The starting design was a 93-residue minibinder directed at a diphthamide synthase domain-containing protein.

Target sequence: MPHKSAIATWSGGKDSCLAAYKAMKAGYTISYLANTVSREYKRVRFHGVEDTLIQKQAKAIGIPLLQQETTAKWYWKEFTANLRKGFRKPIEGVVFGDIHLEECFEWSQKVCTDLSVHLVEPLWQKKPETILEEFINLGFEAIIVSAQANLFGKEWVGKTIDKSFLVDIKKLKGIDVCGENGEYHSLVLNGPMFKQKINILKSKPLYRDGYWFLDIQKYRLNS

Starting binder sequence: SLREILEAAAEELEKKADDYEFELRDVDGEFSEDKDDDIAFSVTDKDDDEPSPFRVVFFEDFDDEELYAQLSIIFIQAGLDTSLIRDILKRFR

The two are predicted to dock like this:
Amino acid sequence: MPHKSAIATWSGGKDSCLAAYKAMKAGYTISYLANTVSREYKRVRFHGVEDTLIQKQAKAIGIPLLQQETTAKWYWKEFTANLRKGFRKPIEGVVFGDIHLEECFEWSQKVCTDLSVHLVEPLWQKKPETILEEFINLGFEAIIVSAQANLFGKEWVGKTIDKSFLVDIKKLKGIDVCGENGEYHSLVLNGPMFKQKINILKSKPLYRDGYWFLDIQKYRLNS
Amino acid sequence: SLREILEAAAEELEKKADDYEFELRDVDGEFSEDKDDDIAFSVTDKDDDEPSPFRVVFFEDFDDEELYAQLSIIFIQAGLDTSLIRDILKRFR
């Protein structure tokens, strides 16, 4: 084969984005970004980011997007059906951003077994601090878009994930610095595979059901 | 234009695949200040108990190969011959 093709599972956050990038550096062509959004809220589950903003993110990167609305009842069916749509091209692997949660890895492994493709897990079993350092040092730009309110004040949403963030998050005891336990979620605005940058023009914190979210009210791509 | 091509594709799909609903949505959304011609092509299977649409996103700068590949996802899902896509693309050359 002249090159290896993969689909990258895509939340819009730092982990899925870094995983896709590392797969590219390992020789994969990423044929599709595969994203799921809540049917009820038109938002990425847990991240709170609108479906149209993820569409703009895919434009900014220049990789085609397959976007599936999901429900909790049918999540497995809907998630796997979304990936299957990308199999119109020869696909050797599916990329996931799992870091250290065994149940997430096992879930991703079952997906790839059912679809008869390779599981690609570039972040698996890496130290969270090392992942965050690599993300920052590679020049990715990302902001916090959701955070557990019992762990974070509202001032944390909208913060840039930079070296200052790394220092501050490490001061918090009992927190995974990559947020894999759901402590926080991010949105990537720029990075080495981006052709355009996403600019957040207006936003404010919003509290809902034990979480702070960044309510993004205006944004634009820089051309 | 991309919108004209996708409207023609949606028309063919609506005539021949009545088990599905098709909708073209601007990628620019309510909160975007961008003004480009990117389009999300939304597909809903009417026969599902709780239908969850999917979207294929089309960038304004796609060439014919990219348009064919993306439209093929939709046409195959709907059970239609992908040769129809070639006919549509020829009309807009």

The binder's third strand paired with the target strand spanning Leu65 to Glu69. A largely acidic binder loop met target Lys56 and Lys59 and formed backbone hydrogen bonds with target Tyr219, while the binder's second helix lay against target Tyr32, Lys85 and Arg88. All structures and binding effects described here were computed, and experiments might show otherwise. Each mutant was built on the best design so far, termed the baseline.

## Mutant 1

Binder Val57, which rested against target Gln55 and Leu65, was changed to Phe. The mutation was predicted to make the binder far less potent. No reliable binding geometry emerged, possibly because the ring was too bulky to fit beside the paired strands.

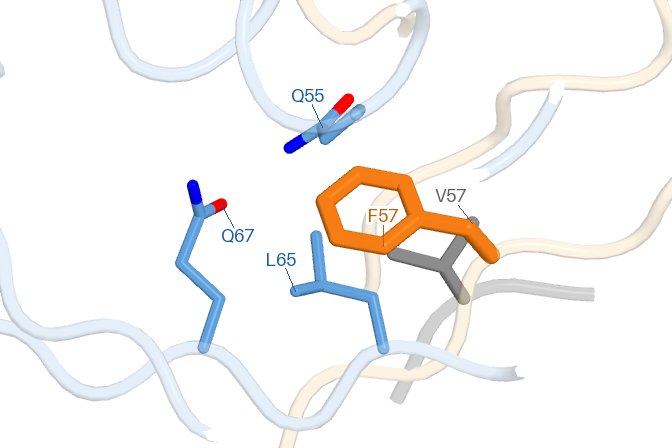
Val57 to Phe is overlaid on the baseline pose, with the old side chain gray, the new one orange, and target Gln55, Leu65 and Gln67 blue. In every panel, a dashed line is a polar contact in that particular model; the text goes by what most predictions agree on, which may be fewer bonds.

## Mutant 2

Binder Asp38 to Thr was combined with Phe59 to Leu. Asp38 had formed a salt bridge with target Lys59, and Phe59 had covered target Ala58, Lys59, Gly62, Ile63 and Pro64. Computationally, this mutant bound much less favorably than the baseline. Thr38 only grazed target Lys59, Leu59 covered less surface, and the binder shifted, losing other loop contacts. Either the missing charge or the missing ring could have been responsible.

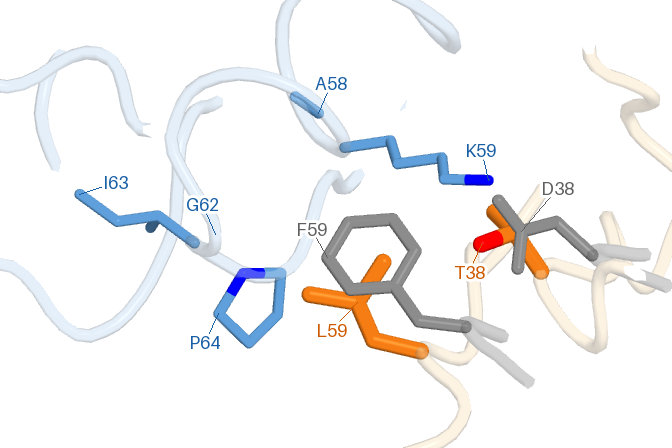
Phe59 to Leu and Asp38 to Thr are shown with target Ala58, Lys59 and Pro64.

## Mutant 3

Binder Phe59, on that same patch, was changed to Ile, and Gln70, hydrogen-bonded to target Tyr32, to Leu. Predicted affinity fell sharply. Ile59 reached only target Lys59, while Leu70 lay against target Tyr32 and Pro64 without the hydrogen bond. Poorer coverage of the patch was a plausible cause, although neither mutation was tested alone.

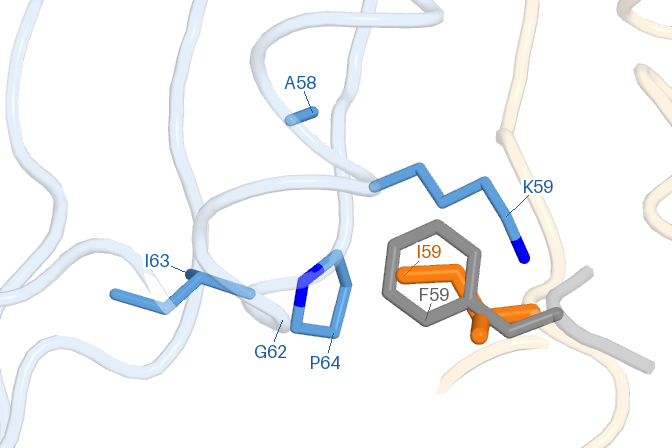
Phe59 to Ile is shown with target Ala58, Lys59 and Pro64.

## Mutant 4

Binder Arg55, which formed salt bridges with target Asp51 and Glu69 close to target Lys42, was changed to Phe. Modeling suggested that the binder retained its affinity, and the baseline was kept. Phe55 lost the bridges but preserved packing and backbone pairing with target Gln67. Relief of repulsion from Lys42 may have offset the loss.

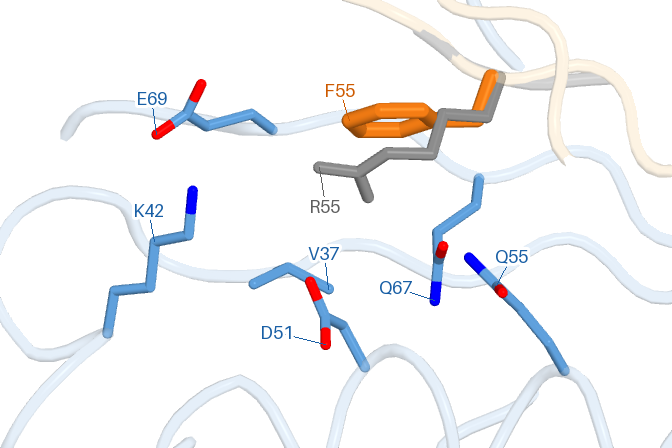
Arg55 to Phe is shown with target Lys42, Asp51, Gln67 and Glu69.

## Mutant 5

Binder Asp28 and Asp38, salt-bridged to target Lys56 and Lys59 respectively, were both changed to Glu. The binder was then expected to bind much more loosely. Glu28 lost its bridge, and Glu38 switched its bridge to Lys56. Because charge was conserved, side-chain length probably mattered.

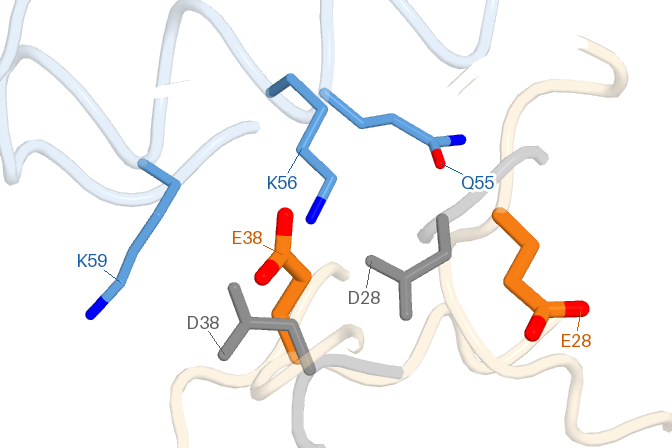
Asp28 to Glu and Asp38 to Glu are shown with target Gln55, Lys56 and Lys59.

## Mutant 6

Binder Phe54, a strand residue contacting target Gln68 and Lys85, was changed to Gln. The prediction was for greatly weakened binding. The mutant could not be placed with confidence, and a flexible polar group may have been a poor substitute for the ring's packing.

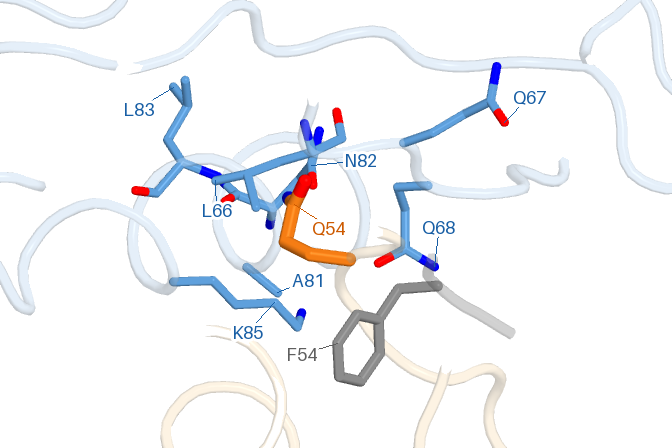
Phe54 to Gln is overlaid on the baseline pose near target Leu66, Gln68 and Lys85.

## Mutant 7

Binder Phe54 to Leu and Phe59 to Asn replaced the rings lying against target Lys85 and Pro64, respectively. Together they rendered the modeled binder far less potent. No dependable pose was found. Loss of aromatic packing was a likely reason, but the two effects could not be separated.

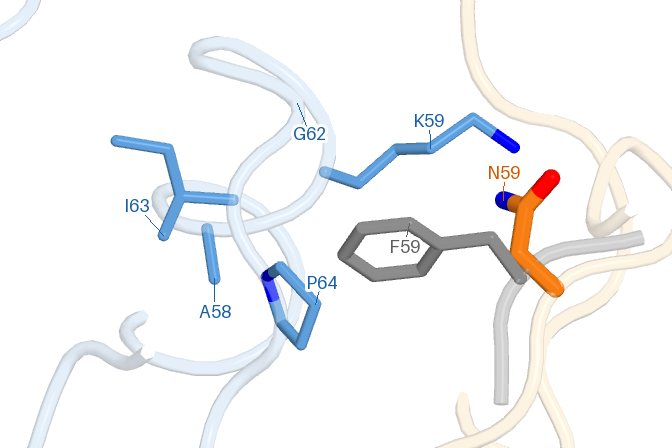
Phe59 to Asn is overlaid on the baseline pose near target Ala58, Lys59 and Pro64.

## Mutant 8

Binder Ile73, a helix residue touching target Tyr32 and Lys85, was changed to Trp. In the computation, this mutant bound far less favorably than the baseline. Trp73 instead contacted target Asn82, Leu83 and Phe87, suggesting that the large ring did not fit the original site and that its new contacts did not compensate.

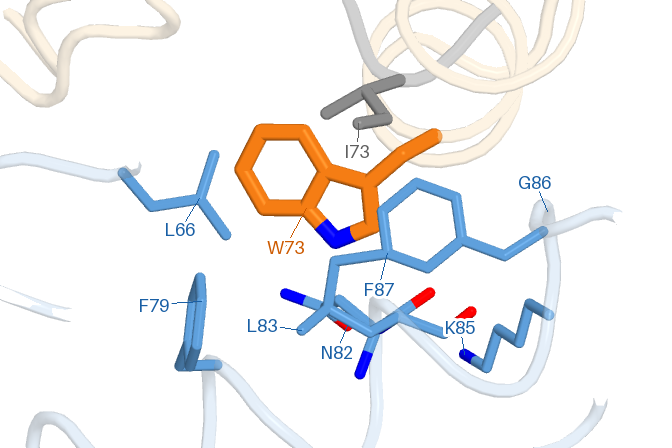
Ile73 to Trp is shown with target Asn82, Leu83, Lys85 and Phe87.

## Mutant 9

Binder Asp34 was changed to Met. It had formed a salt bridge with target Lys56 and a hydrogen bond to the backbone of target Leu221. Computed affinity dropped steeply. The binder's placement became uncertain, perhaps because Met could supply neither polar interaction to secure the loop.

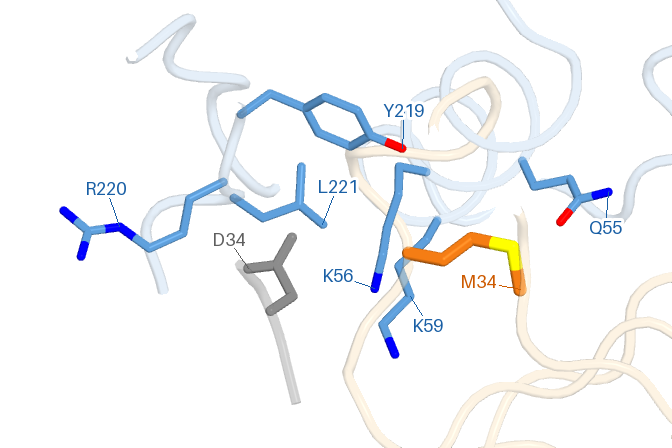
Asp34 to Met is overlaid on the baseline pose near target Lys56, Arg220 and Leu221.

## Mutant 10

Binder Asp28, another partner of target Lys56, was changed to Glu on its own. Modeling suggested that the binder lost affinity. Glu28 gave up the salt bridge and merely brushed target Thr52, so the extra methylene apparently misplaced the charge. The larger loss in mutant 5 implied that Asp38 to Glu had added its own penalty there.

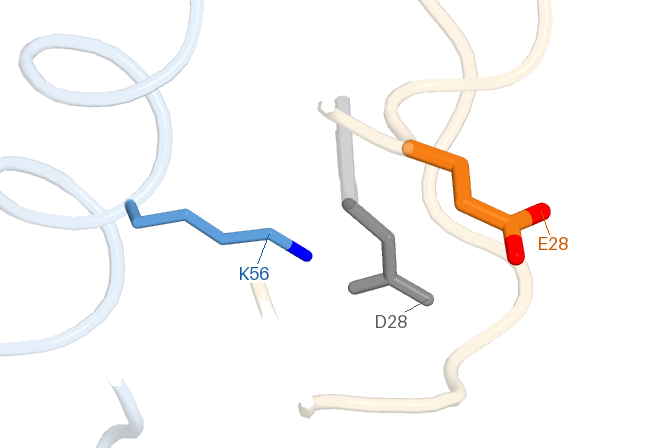
Asp28 to Glu is shown with target Lys56.

## Mutant 11

Binder Ile73, against target Tyr32 and Lys85, was changed to Ala. The resulting binder was predicted to bind more loosely. Ala73 made only marginal contact with target Lys85 and Arg88. Taken with the Trp result, this suggested a site suited to a medium-sized side chain.

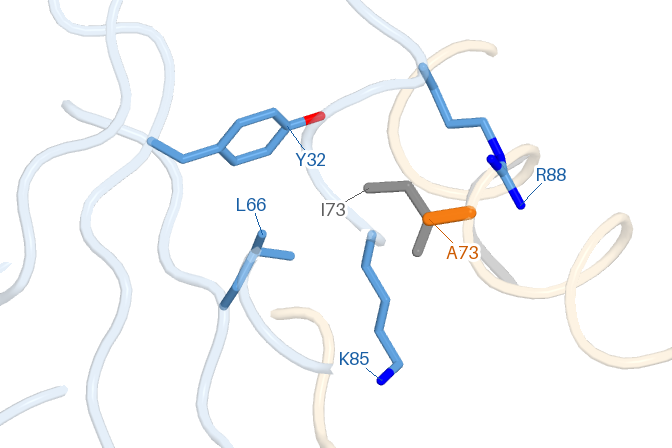
Ile73 to Ala is shown with target Tyr32, Lys85 and Arg88.

## Mutant 12

Binder Val27, which sat against target Gln55 and Lys56, was changed to Tyr. Binding was predicted to be much weaker than for the baseline. Tyr27 contacted target Thr52 and Gln55, and neighboring binder Asp28 lost its salt bridge to Lys56. The added bulk may have displaced the loop.

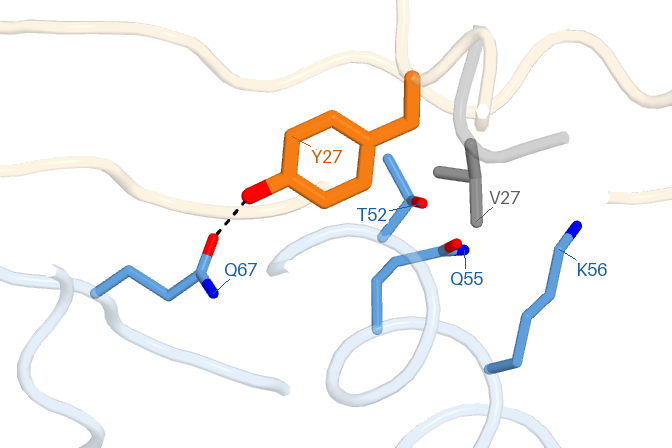
Val27 to Tyr is shown with target Thr52, Gln55 and Lys56.

## Mutant 13

Binder Asp28 to Glu was paired with Ile73 to Leu, altering a partner of target Lys56 and a contact with target Tyr32 and Lys85. The pair made the binder less potent in the model. Glu28 again lacked its bridge, while Leu73 touched target Tyr32 and Arg88. The outcome resembled that of Asp28 to Glu alone, so Leu probably changed little.

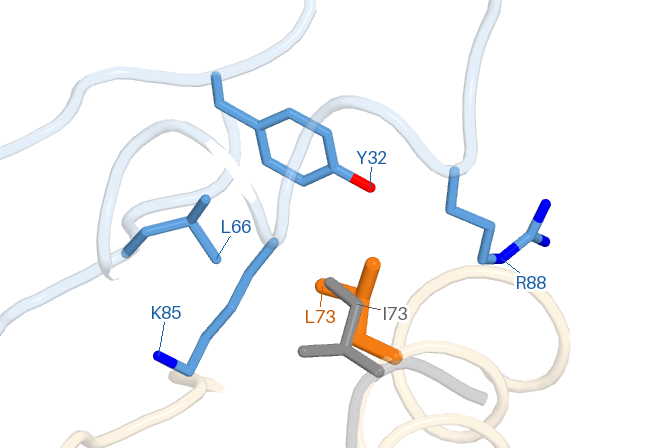
Ile73 to Leu is shown with target Tyr32, Lys85 and Arg88.

## Mutant 14

Binder Ile76, a helix residue lying against target Arg88, was changed to Glu. Computationally, the mutant bound more favorably, and it became the new baseline. Glu76 kept the packing and added a salt bridge with Arg88. Its methylenes probably preserved the nonpolar contact while its carboxylate complemented the arginine's charge.

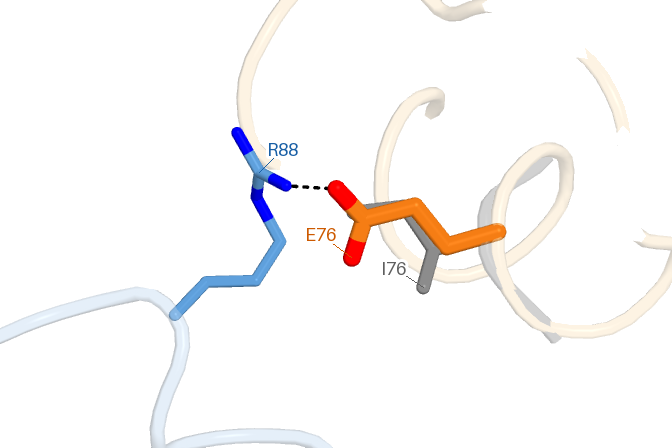
Ile76 to Glu is shown with target Arg88.

## Mutant 15

On the Glu76 baseline, binder Phe31 was changed to His and Ala69 to Asp. Phe31 had contacted target Glu50, Gln217 and Tyr219, whereas Ala69 had scarcely reached target Arg88 and Lys89. Predicted affinity stayed level, and neither mutation was kept. His31 retained backbone pairing with Tyr219 and hydrogen-bonded to target Glu50. Asp69 met Lys89, but binder Glu66 lost its salt bridge to that lysine, so gains and losses may have canceled.

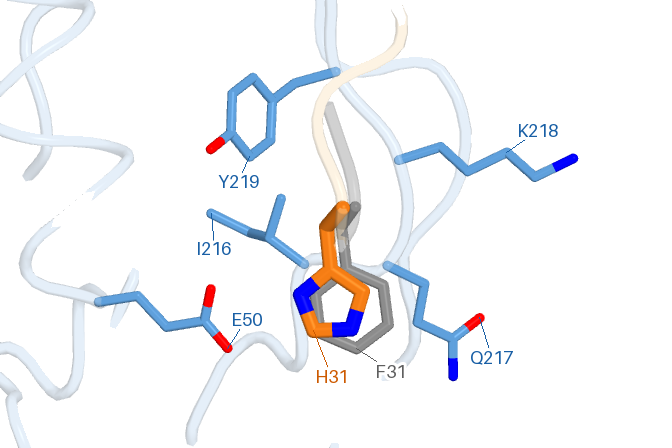
Phe31 to His is shown with target Glu50, Gln217 and Tyr219.

## Mutant 16

Binder Arg55, bridged to target Asp51 and Glu69, was changed to Gln, and Phe62, against target Pro64, to Leu. Modeling indicated a loss of affinity, and the baseline stood. Gln55 kept hydrogen bonds with target Gln67 but lacked the bridges, Leu62 made no consistent contact, and binder Gln70 lost target Tyr32. Since the bridges had been dispensable in mutant 4, removal of the Phe62 ring may have contributed, although this was not isolated.

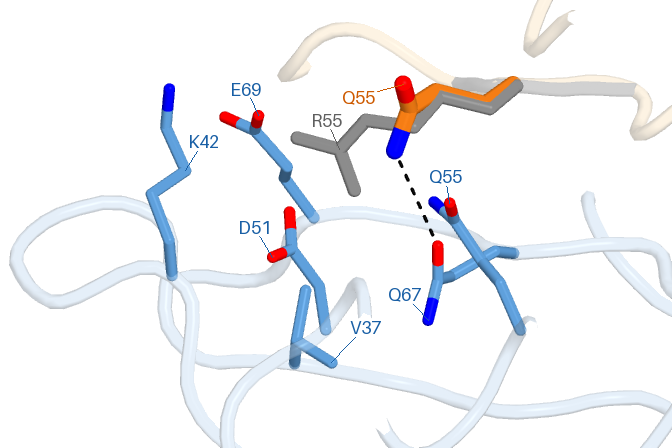
Arg55 to Gln is shown with target Asp51, Gln67 and Glu69.

## Mutant 17

Binder Asp18 to Pro was combined with Ser52 to Arg. Asp18 had no persistent target contact, while Ser52 hydrogen-bonded to target Arg39 and Glu78. This mutant was expected to bind more tightly and became the baseline. Arg52 formed a salt bridge with Glu78 and lay along target Thr70, Thr71 and Trp74, and binder Asp49 gained a bridge to target Lys73, although some other loop contacts were lost. The arginine's reach and charge offered a plausible explanation. Pro18 did not engage the target, but an indirect contribution could not be excluded.

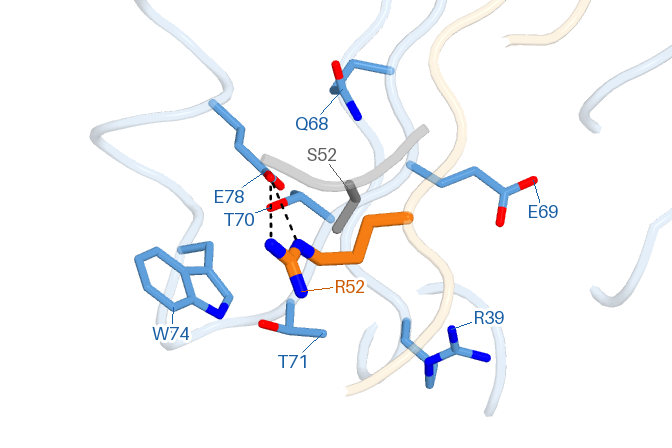
Ser52 to Arg is shown with target Thr70, Thr71, Trp74 and Glu78.

## Final design and target preferences

The best design carried Asp18 to Pro, Ser52 to Arg and Ile76 to Glu. It was predicted to bind far better than the starting design, with a confidently modeled interface.

Final binder sequence: SLREILEAAAEELEKKAPDYEFELRDVDGEFSEDKDDDIAFSVTDKDDDEPRPFRVVFFEDFDDEELYAQLSIIFEQAGLDTSLIRDILKRFR

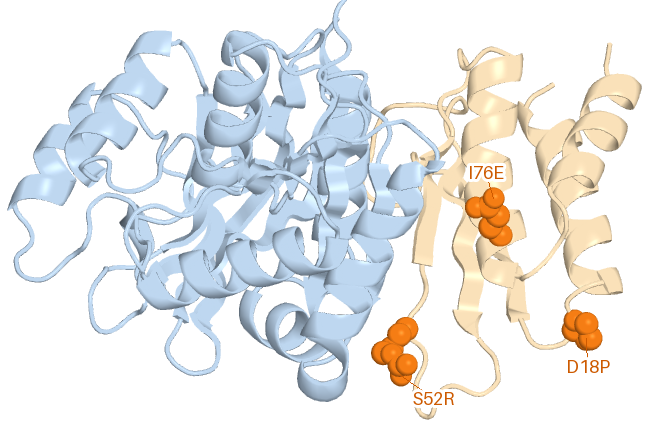
The final complex is shown with the target pale blue, the binder pale orange, and side chains that differ from the start as orange spheres.

The predictions favored a binder that paired its backbone with the target's strands and supported that pairing with closely fitted nonpolar side chains: Phe at binder position 54, probably Phe at 59, compact Val at 27 and 57, and a medium aliphatic residue at 73. They also favored acidic groups facing the target's basic residues, with Asp at binder positions 28, 34 and 38 for target Lys56 and Lys59, and Glu at 76 for target Arg88. Binder Arg52, beside target Trp74 and Glu78, was favored in combination with Pro18. Binder position 55 tolerated Phe, and position 31 tolerated His alongside Asp69, with backbone pairing preserved in both cases.

The predictions disfavored large aromatics at binder positions 27, 57 and 73, trimming position 73 to Ala, replacing the Phe54 ring with a polar group, and lengthening or neutralizing the loop aspartates that met the target's lysines.